# A minibinder against ribosomal protein uL6, change by change

The target is uL6, a protein of the large ribosomal subunit, here from the bacterial phylum Pseudomonadota. Its binding site is formed mainly by two helical stretches, with neighbouring strands at the edges. The binder is a 63-residue helical miniprotein.

Target sequence: MSRIAKYPVVVPSGVEVTITSDNIRVKGPLGELNQPLSGDVAIKHEDGKLTFAKTNDTRHAQAMSGTIRALVNNMVIGVSKGFERRLTLVGVGYRAQVQGTNLKLELGFSHDVVHPLPAGIKAECPSQTEIVIKGFDKQAVGQVAAKIRGYRPPEPYKGKGVRYADEHVVIKEVKKK

Starting binder: GSSIKDFLIKLGRRLIQDPELRERFIKIAESGDLVEAAKFYAKVSGDEDTLREIFEAFLEALQ

Predicted complex (target, then binder):
């Protein structure tokens, strides 16, 4: 039984991990996160590393061991280094501005969109058309970014809207006639 | 399988904060169309990398 030893999660200094039968808590300089556990995955914390092993030979336990490792790895990175997601605005007059703990978006509607940022989430606007969402909770960062994009997703004719910086936007062809 | 479906439903309930999007995700997952559920989750979560790792773990378990 040595399968899981290949893929430990390194726990850096400043990150505290507490493992119980039903939860793993990861606390670091940037915040604290929790991941519920089932009986299918055993986690060991030794020599500054976390290892993940299935507790039985079911396919579910196999899949859960990899899944829990992925989620916990994100938690460790998030509370130590943090995560970010970058968005861009495409369209004439589309602008973004941080206003205190809110993100204000001018997206061509009859009204401005003002998105309150949840605790632990910070936004920056390097330019009027760029937004960087930052935080220690990768899922929270992702969901805030997805909500911002959702106010006006890219439309298929000119690609106007809010998109992820790395997003491929498909533009429909205009028929010749 | 049902165990993958149950996991995705639990993940969606925990991680999708918008109730309308959460309900849509759960309906897709309950229908058994796990590929479509995963695509929808990736879109609404804004975290395609994590979902890709989760799917890879499930695919390895099925082989």
């Amino acid at each position: 039984m040595s399968r899981i030893a290949k893929y430990p999660v390194v726990v850096p200094s400043g990150v505290e991990v507490t493992i119980t039968s039903d939860n793993i808590r990861v606390k670091g300089p940037l915040g604290e996160l929790n991941q519920p556990l089932s009986g299918d995955v055993a986690i060991k914390h030794e020599d500054g590393k976390l290892t993940f092993a299935k507790t039985n030979d079911t396919r579910h336990a196999q899949a859960m061991s990899g899944t829990i490792r992925a989620l916990v790895n994100n938690m460790v990175i998030g509370v130590s280094k943090g995560f970010e997601r970058r968005l861009t605005l495409v369209g004439v007059g589309y602008r973004a501005q941080v206003q205190g703990t809110n993100l204000k978006l001018e997206l061509g509607f009859s009204h401005d969109v003002v998105h309150p940022l949840p605790a632990g989430i910070k936004a920056e606007c390097p330019s009027q058309t760029e937004i960087v969402i930052k935080g220690f909770d990768k899922q929270a960062v992702g969901q805030v970014a997805a909500k911002i994009r959702g106010y006006r997703p890219p439309e298929p004719y000119k690609g106007k809207g809010v998109r992820y910086a790395d997003e491929h936007v498909v533009i429909k062809e205009v028929k010749k006639k | 399988g049902s165990s993958i479906k149950d996991f995705l439903i639990k993940l969606g309930r925990r991680l999708i904060q918008d109730p309308e999007l959460r309900e849509r995700f759960i309906k897709i997952a309950e229908s058994g169309d796990l590929v479509e559920a995963a695509k929808f989750y990736a879109k609404v979560s804004g975290d395609e990398d994590t979902l890709r790792e989760i799917f890879e773990a499930f695919l390895e378990a099925l082989q």

All structures and outcomes here are computed, and none has been checked by experiment.

At the start, binder helix 4 lies along the target helix spanning Arg59 to Asn74, where binder Phe7 also reaches Met64. Binder Leu15, Gln17, Ser45 and Asp47 meet a second patch, around target Lys138, Gln139 and Gln143. Each variant is made from, and compared with, the best design so far, called the incumbent.

## Around the two helical patches

The Ile16Asn variant is predicted to bind less strongly than the incumbent. Binder Ile16, in the loop after helix 1, only grazes target Gln143, yet with asparagine the binder cannot be placed reliably. The hydrophobic isoleucine may support the loop so that its neighbours can engage the target.

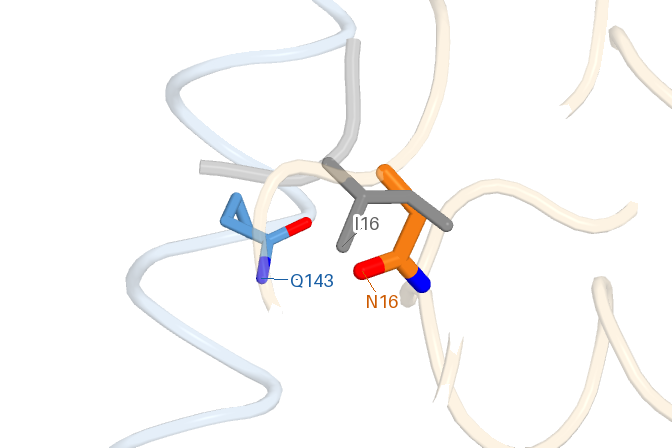
Ile16Asn beside target Gln143, with the old side chain in gray, the new one in orange and the target in blue. Throughout, dashed lines are the polar contacts of just the one model drawn; only those that persist from model to model count as bonds in the text.

The Glu53Phe variant shows greatly reduced binding in the prediction. Glu53, on binder helix 4, rests against target Ala70, whereas the variant has no dependable binding arrangement. A rigid, uncharged ring probably suits this spot less well than a flexible, charged chain.

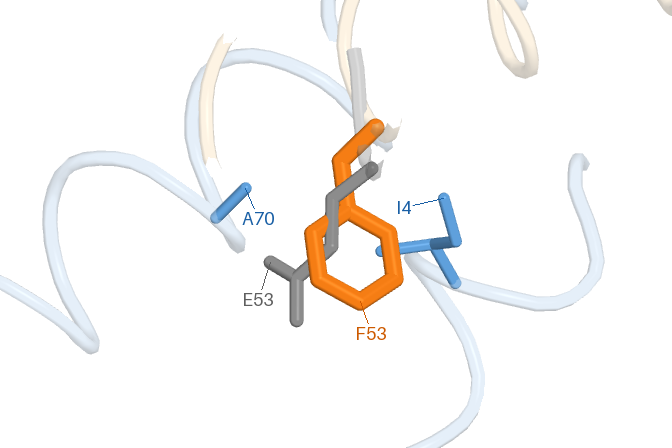
Glu53Phe with target Ile4 and Ala70.

For Leu11Gln, the computed outcome is a much tighter binder. Leu11, on binder helix 1, has no lasting contact with the target, but glutamine hydrogen-bonds to Gln35 on a target strand. Binder Ser3 also gains a hydrogen bond to target His60. A polar tip appears to make use of a partner that leucine cannot engage. This variant becomes the incumbent.

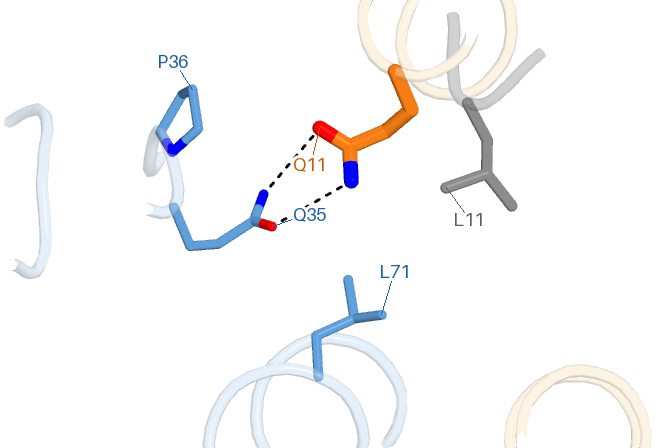
Leu11Gln with target Gln35, Pro36 and Leu71.

## Along binder helices 3 and 4

Ser45Arg is expected to bind far less strongly than the incumbent. Ser45, at the end of binder helix 3, lightly touches target Gln139, Gly142, Gln143 and Ala146. With arginine, no trustworthy complex emerges, perhaps because the surfaces approach too closely for such a long, charged side chain.

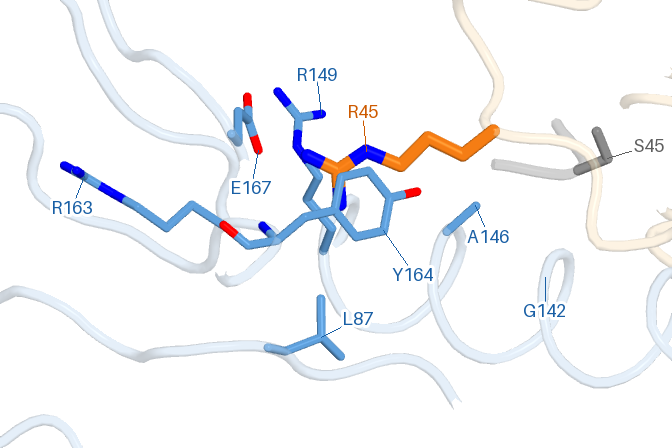
Ser45Arg laid onto the earlier design's pose, with target residues including Gly142, Ala146, Arg149 and Tyr164.

Ala57Asp shows reduced predicted binding. Both residues sit against target Gly66 from binder helix 4, but in the variant binder Glu60 loses its packing and salt bridge with target Arg3. Glycine lets another helix come very close, and a larger, charged group there may nudge the binder out of position.

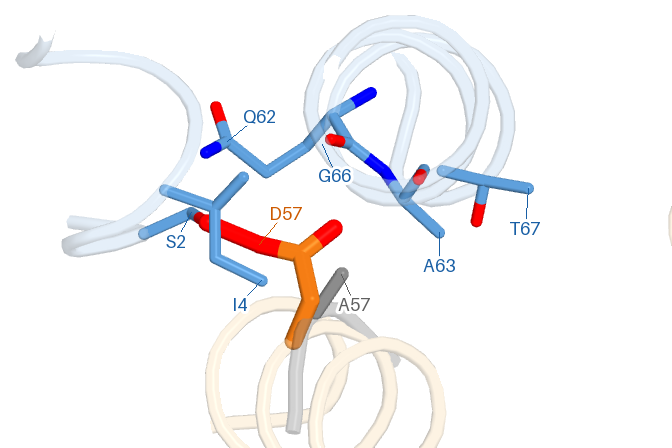
Ala57Asp with target residues including Gln62, Ala63, Gly66 and Thr67.

With Val44Gln, the prediction is a much looser binder. Val44, on binder helix 3, only brushes target Gly142, Gln143 and Ala146, and glutamine leaves the binder's placement uncertain. A compact hydrophobic residue may be needed to seat this helix, even when its direct contacts are slight.

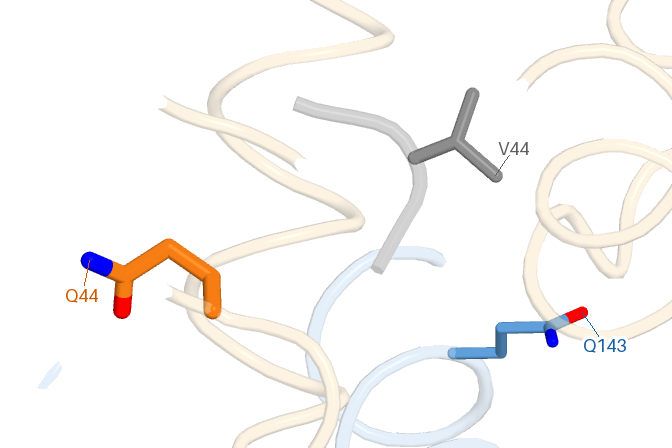
Val44Gln laid onto the earlier design's pose, beside target Gln143.

## Helix 1 and positions behind the interface

Leu15Tyr is modelled as binding less strongly than the incumbent. At the end of binder helix 1, tyrosine keeps leucine's contact with target Gln139 and the backbone hydrogen bond to Gln143. However, binder Ser3 loses its hold on target His60, and binder Gln11 its hydrogen bond to target Gln35. The larger ring may fit locally at the cost of shifting the helix.

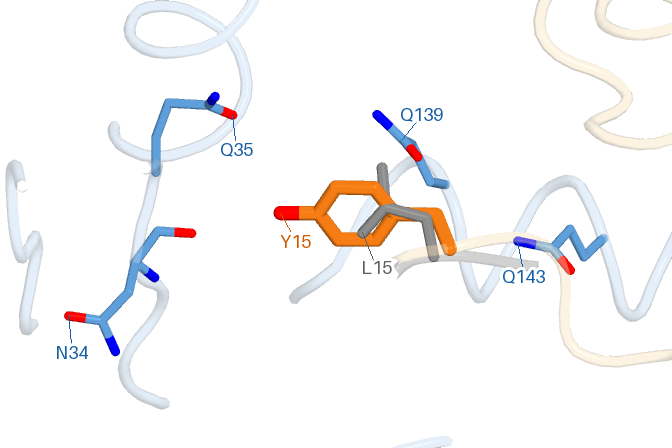
Leu15Tyr with target Asn34, Gln35, Gln139 and Gln143.

Phe7Val shows a large drop in predicted binding. Phe7, on binder helix 1, lies against target Met64 and Thr67, while valine meets His60 and Met64. The same contacts of binder Ser3 and Gln11 disappear again. Valine is also hydrophobic, so the likely shortfall is in size and shape.

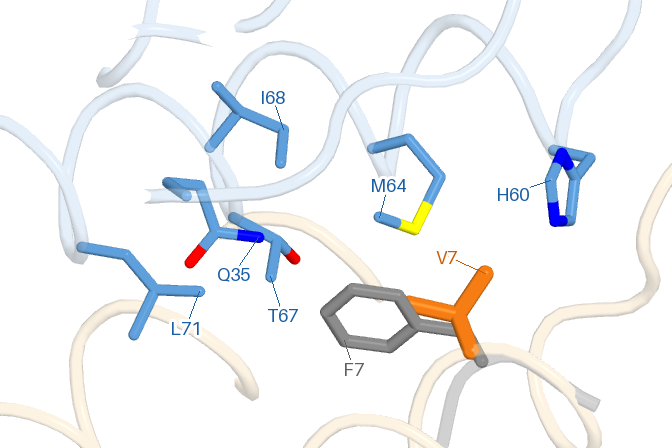
Phe7Val with target residues including His60, Met64, Thr67 and Ile68.

For Ala38Leu/Phe55Leu, the computed outcome is a tighter binder. These positions, on binder helices 3 and 4, make no persistent target contact before or after. Elsewhere, binder Phe7 now reaches target Ile68, and binder Val44 settles against target Gln143. Repacking within the binder may present its surface better, though neither change can be credited alone. Both are carried forward.

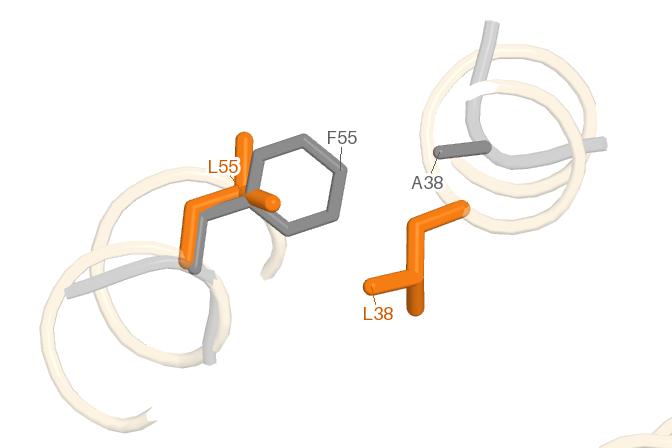
Ala38Leu/Phe55Leu, with no target residue close enough to be drawn.

## Near target His60 and Gln139

Gly1Asp is predicted to bind about as strongly as the incumbent. The binder's first residue only skims target His60 in either form, so the added charge seems to find little to do. Gly1 stays.

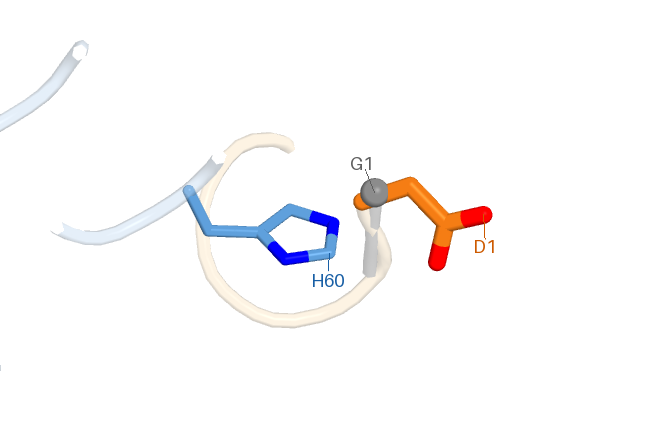
Gly1Asp beside target His60.

Ser45Thr shows improved binding in the prediction. Where serine made only glancing contacts from binder helix 3, threonine rests against target Gln139, although binder Tyr41 gives up its own packing there. One extra methyl group plausibly fills a space too small for arginine. This variant becomes the incumbent.

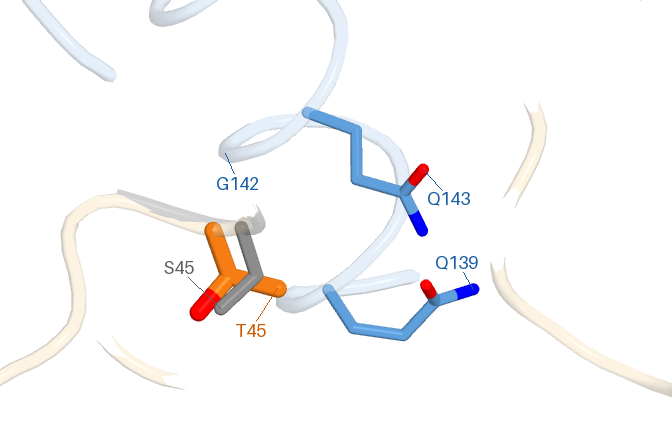
Ser45Thr with target Gln139, Gly142 and Gln143.

With Ile4Lys/Tyr41His, the expected result is a looser binder. Ile4, on binder helix 1, nestles against target His60 and Met64, whereas lysine only grazes His60 and Ala63. On binder helix 3, histidine keeps tyrosine's hydrogen bond to target Gln139, but binder Thr45 loses its contact with that residue. The lost hydrophobic contact at position 4 is a plausible cause, though this pair alone cannot separate the changes.

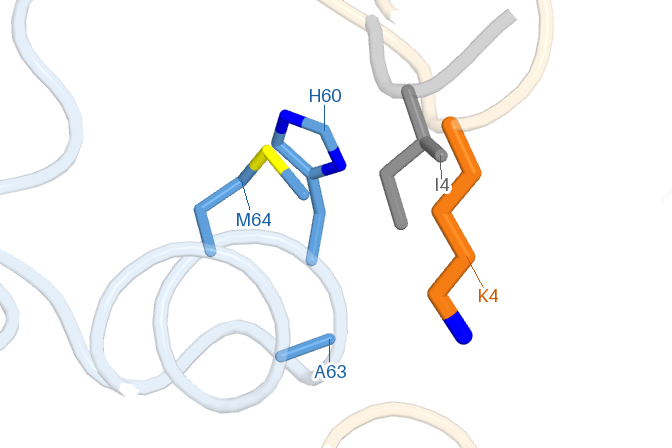
The Ile4Lys change with target His60, Ala63 and Met64.

## The edge of helix 4 and the face of helix 1

Glu56Tyr is modelled as binding about as strongly as the incumbent. On binder helix 4, a faint contact with target Lys6 gives way to a faint one with target Arg3. The position looks peripheral, which would explain why it tolerates an aromatic ring when position 53 does not. Glu56 is kept.

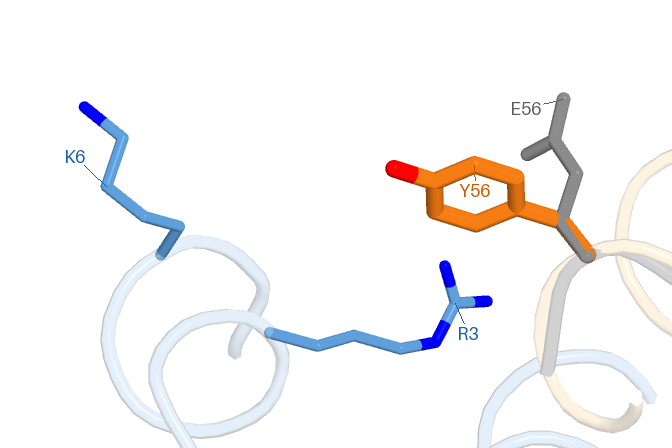
Glu56Tyr with target Arg3 and Lys6.

Ile4Lys alone shows greatly reduced predicted binding. Again, close contact with target His60 and Met64 becomes a light touch on His60 and Ala63. Binder Phe7 loses target Ile68 and binder Thr45 loses target Gln139, and new contacts from binder Ser3, Tyr41 and Ala57 evidently do not compensate. This supports a need for a hydrophobic residue beside Met64. Because the paired variant fares less badly, Tyr41His may soften the loss, though the contacts do not show how.

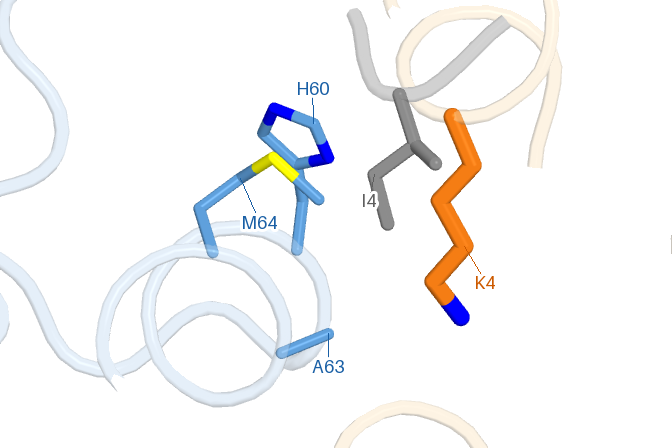
Ile4Lys with target His60, Ala63 and Met64.

For Gln11Glu, the prediction is a binder on par with the incumbent. Glutamate keeps the hydrogen bond to target Gln35, although binder Arg14 loses its own bond to that residue. Glutamine and glutamate have similar reach and, unlike leucine, can accept a hydrogen bond, which seems to matter more here than charge. Gln11 remains.

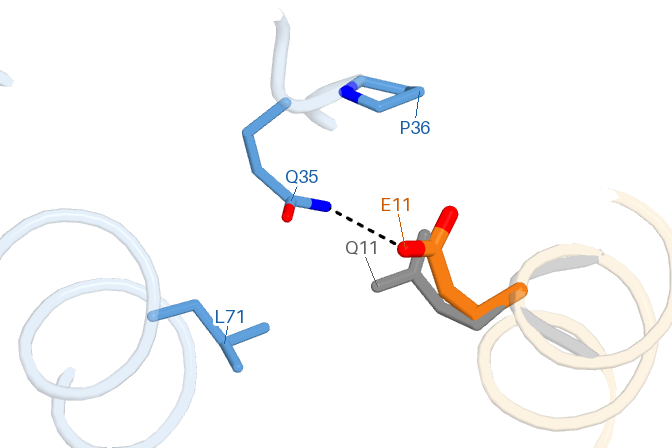
Gln11Glu with target Gln35, Pro36 and Leu71.

Ser2Ala is expected to bind about as strongly as the incumbent. At the start of binder helix 1, either residue makes only marginal contact with target His60, suggesting that the hydroxyl contributes little. The change is not carried forward.

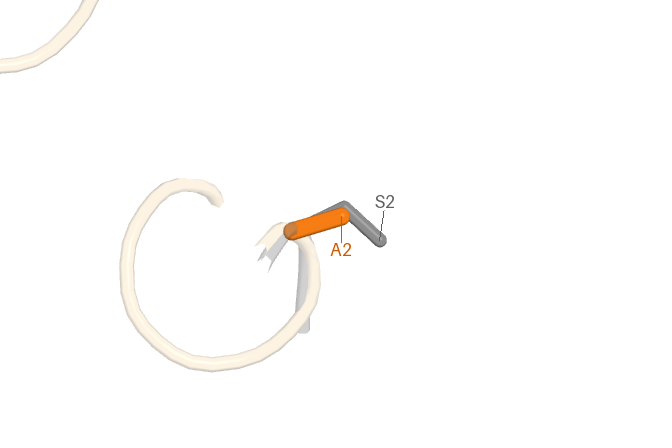
Ser2Ala, with no target residue close enough to be drawn.

## The Met64 patch and the turn after helix 3

Phe7Trp/Thr45Gln shows sharply reduced binding in the prediction. Tryptophan retains phenylalanine's contacts with target Met64, Ile68 and Leu71 and adds Thr67, while glutamine keeps target Gln139 and adds Gln143. Binder Tyr41 regains its packing against Gln139, but binder Asp47 no longer rests on target Lys138. Larger side chains may touch more while fitting less well, though the loss cannot be assigned to either change.

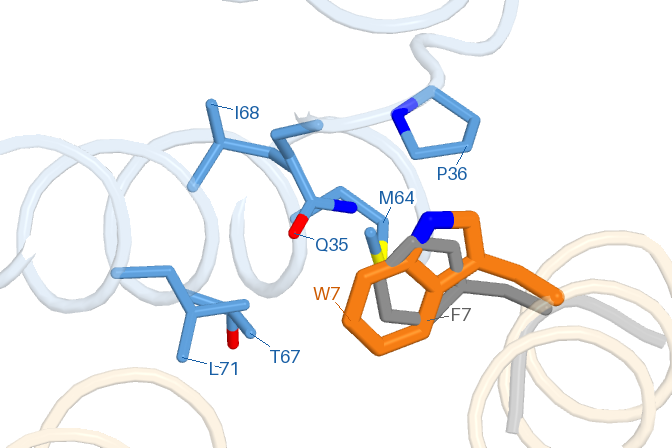
The Phe7Trp change with target residues including Met64, Thr67, Ile68 and Leu71.

With Gly46Trp, the computed outcome is a much looser binder. In the loop between binder helices 3 and 4, tryptophan preserves the backbone hydrogen bond to target Arg85 and lays its ring against Arg85 and Tyr164. Farther away, binder Ile4 loses its packing with target Met64, as does binder Gln17 with target Gln143. Glycine allows backbone shapes that other residues resist, so the change may strain the turn, or the ring may tilt the binder.

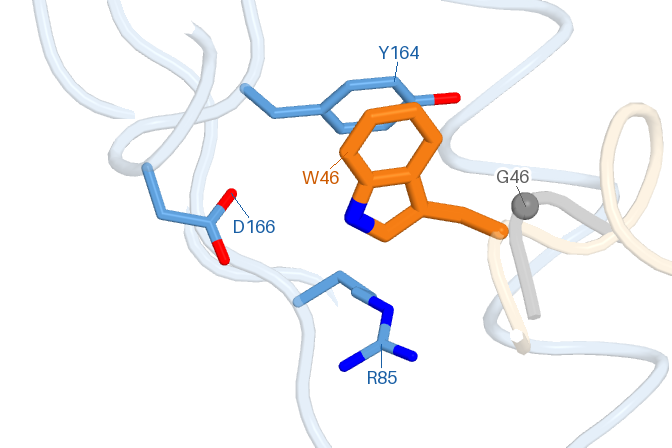
Gly46Trp with target Arg85, Tyr164 and Asp166.

Lys43Gly/Asp47Pro is predicted to bind far less strongly than the incumbent. Lys43, on binder helix 3, only brushes target Ala146, while Asp47 in the following loop lies against target Lys138 and forms a salt bridge with it. The variant cannot be positioned with any certainty. Proline removes that negative charge and restricts the backbone, and glycine tends to destabilize helices, so either or both could be responsible.

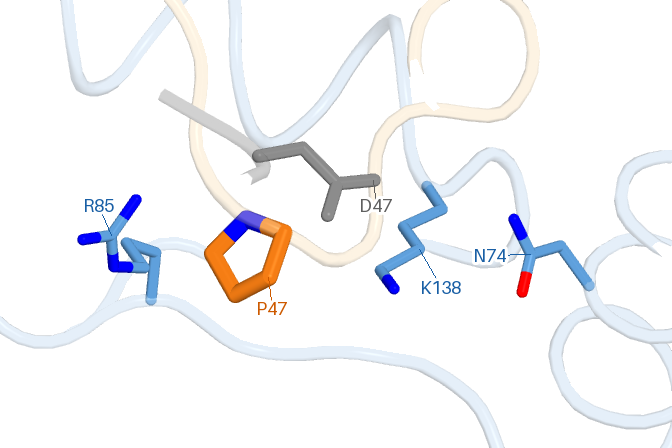
The Asp47Pro change laid onto the earlier design's pose, with target Asn74, Arg85 and Lys138.

## The interface as a whole

The best design is Leu11Gln/Ala38Leu/Ser45Thr/Phe55Leu, which is predicted to bind far more strongly than the start and has a confidently modelled interface.

Final binder: GSSIKDFLIKQGRRLIQDPELRERFIKIAESGDLVEALKFYAKVTGDEDTLREILEAFLEALQ

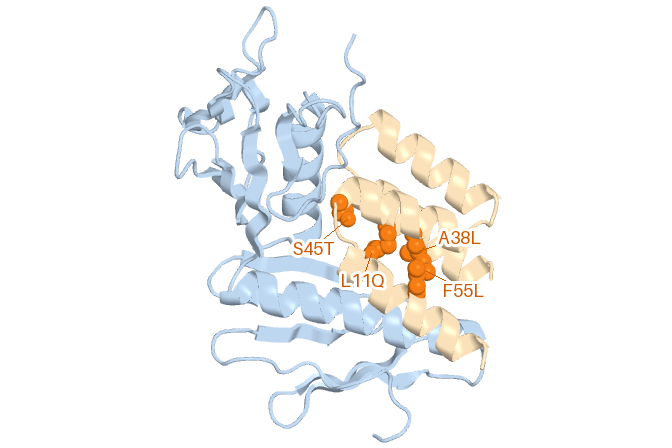
The final complex, with the target in pale blue, the binder in pale orange and the side chains that differ from the start as orange spheres.

On binder helix 1, the predictions favor hydrophobic residues over the target's Met64 patch: isoleucine at position 4, and phenylalanine at 7, which also reaches Ile68 and Leu71. Position 11 does best with a hydrogen-bonding partner for target Gln35, either glutamine or glutamate. Leucine at 15 and isoleucine at 16 are preferred to the alternatives tried.

Around target Gln139 and Gln143, they favor compact binder residues, valine at 44 and threonine at 45. The favored turn keeps binder Gly46, whose backbone bonds to target Arg85, and binder Asp47, which pairs with target Lys138. On binder helix 4, glutamate at 53 ends up in a salt bridge with target Arg69, and a small alanine at 57 suits target Gly66. Leucines at binder positions 38 and 55 help when introduced together, apparently indirectly, while the changes tried at 1, 2 and 56 make little difference.

The predictions argue against trading hydrophobic residues for polar ones at binder positions 4, 16 and 44, shrinking the side chain at 7, and adding substantial bulk or charge where the two proteins come close. Above all, they favor changes that preserve the fit across both target patches, since a contact gained locally can come with losses elsewhere.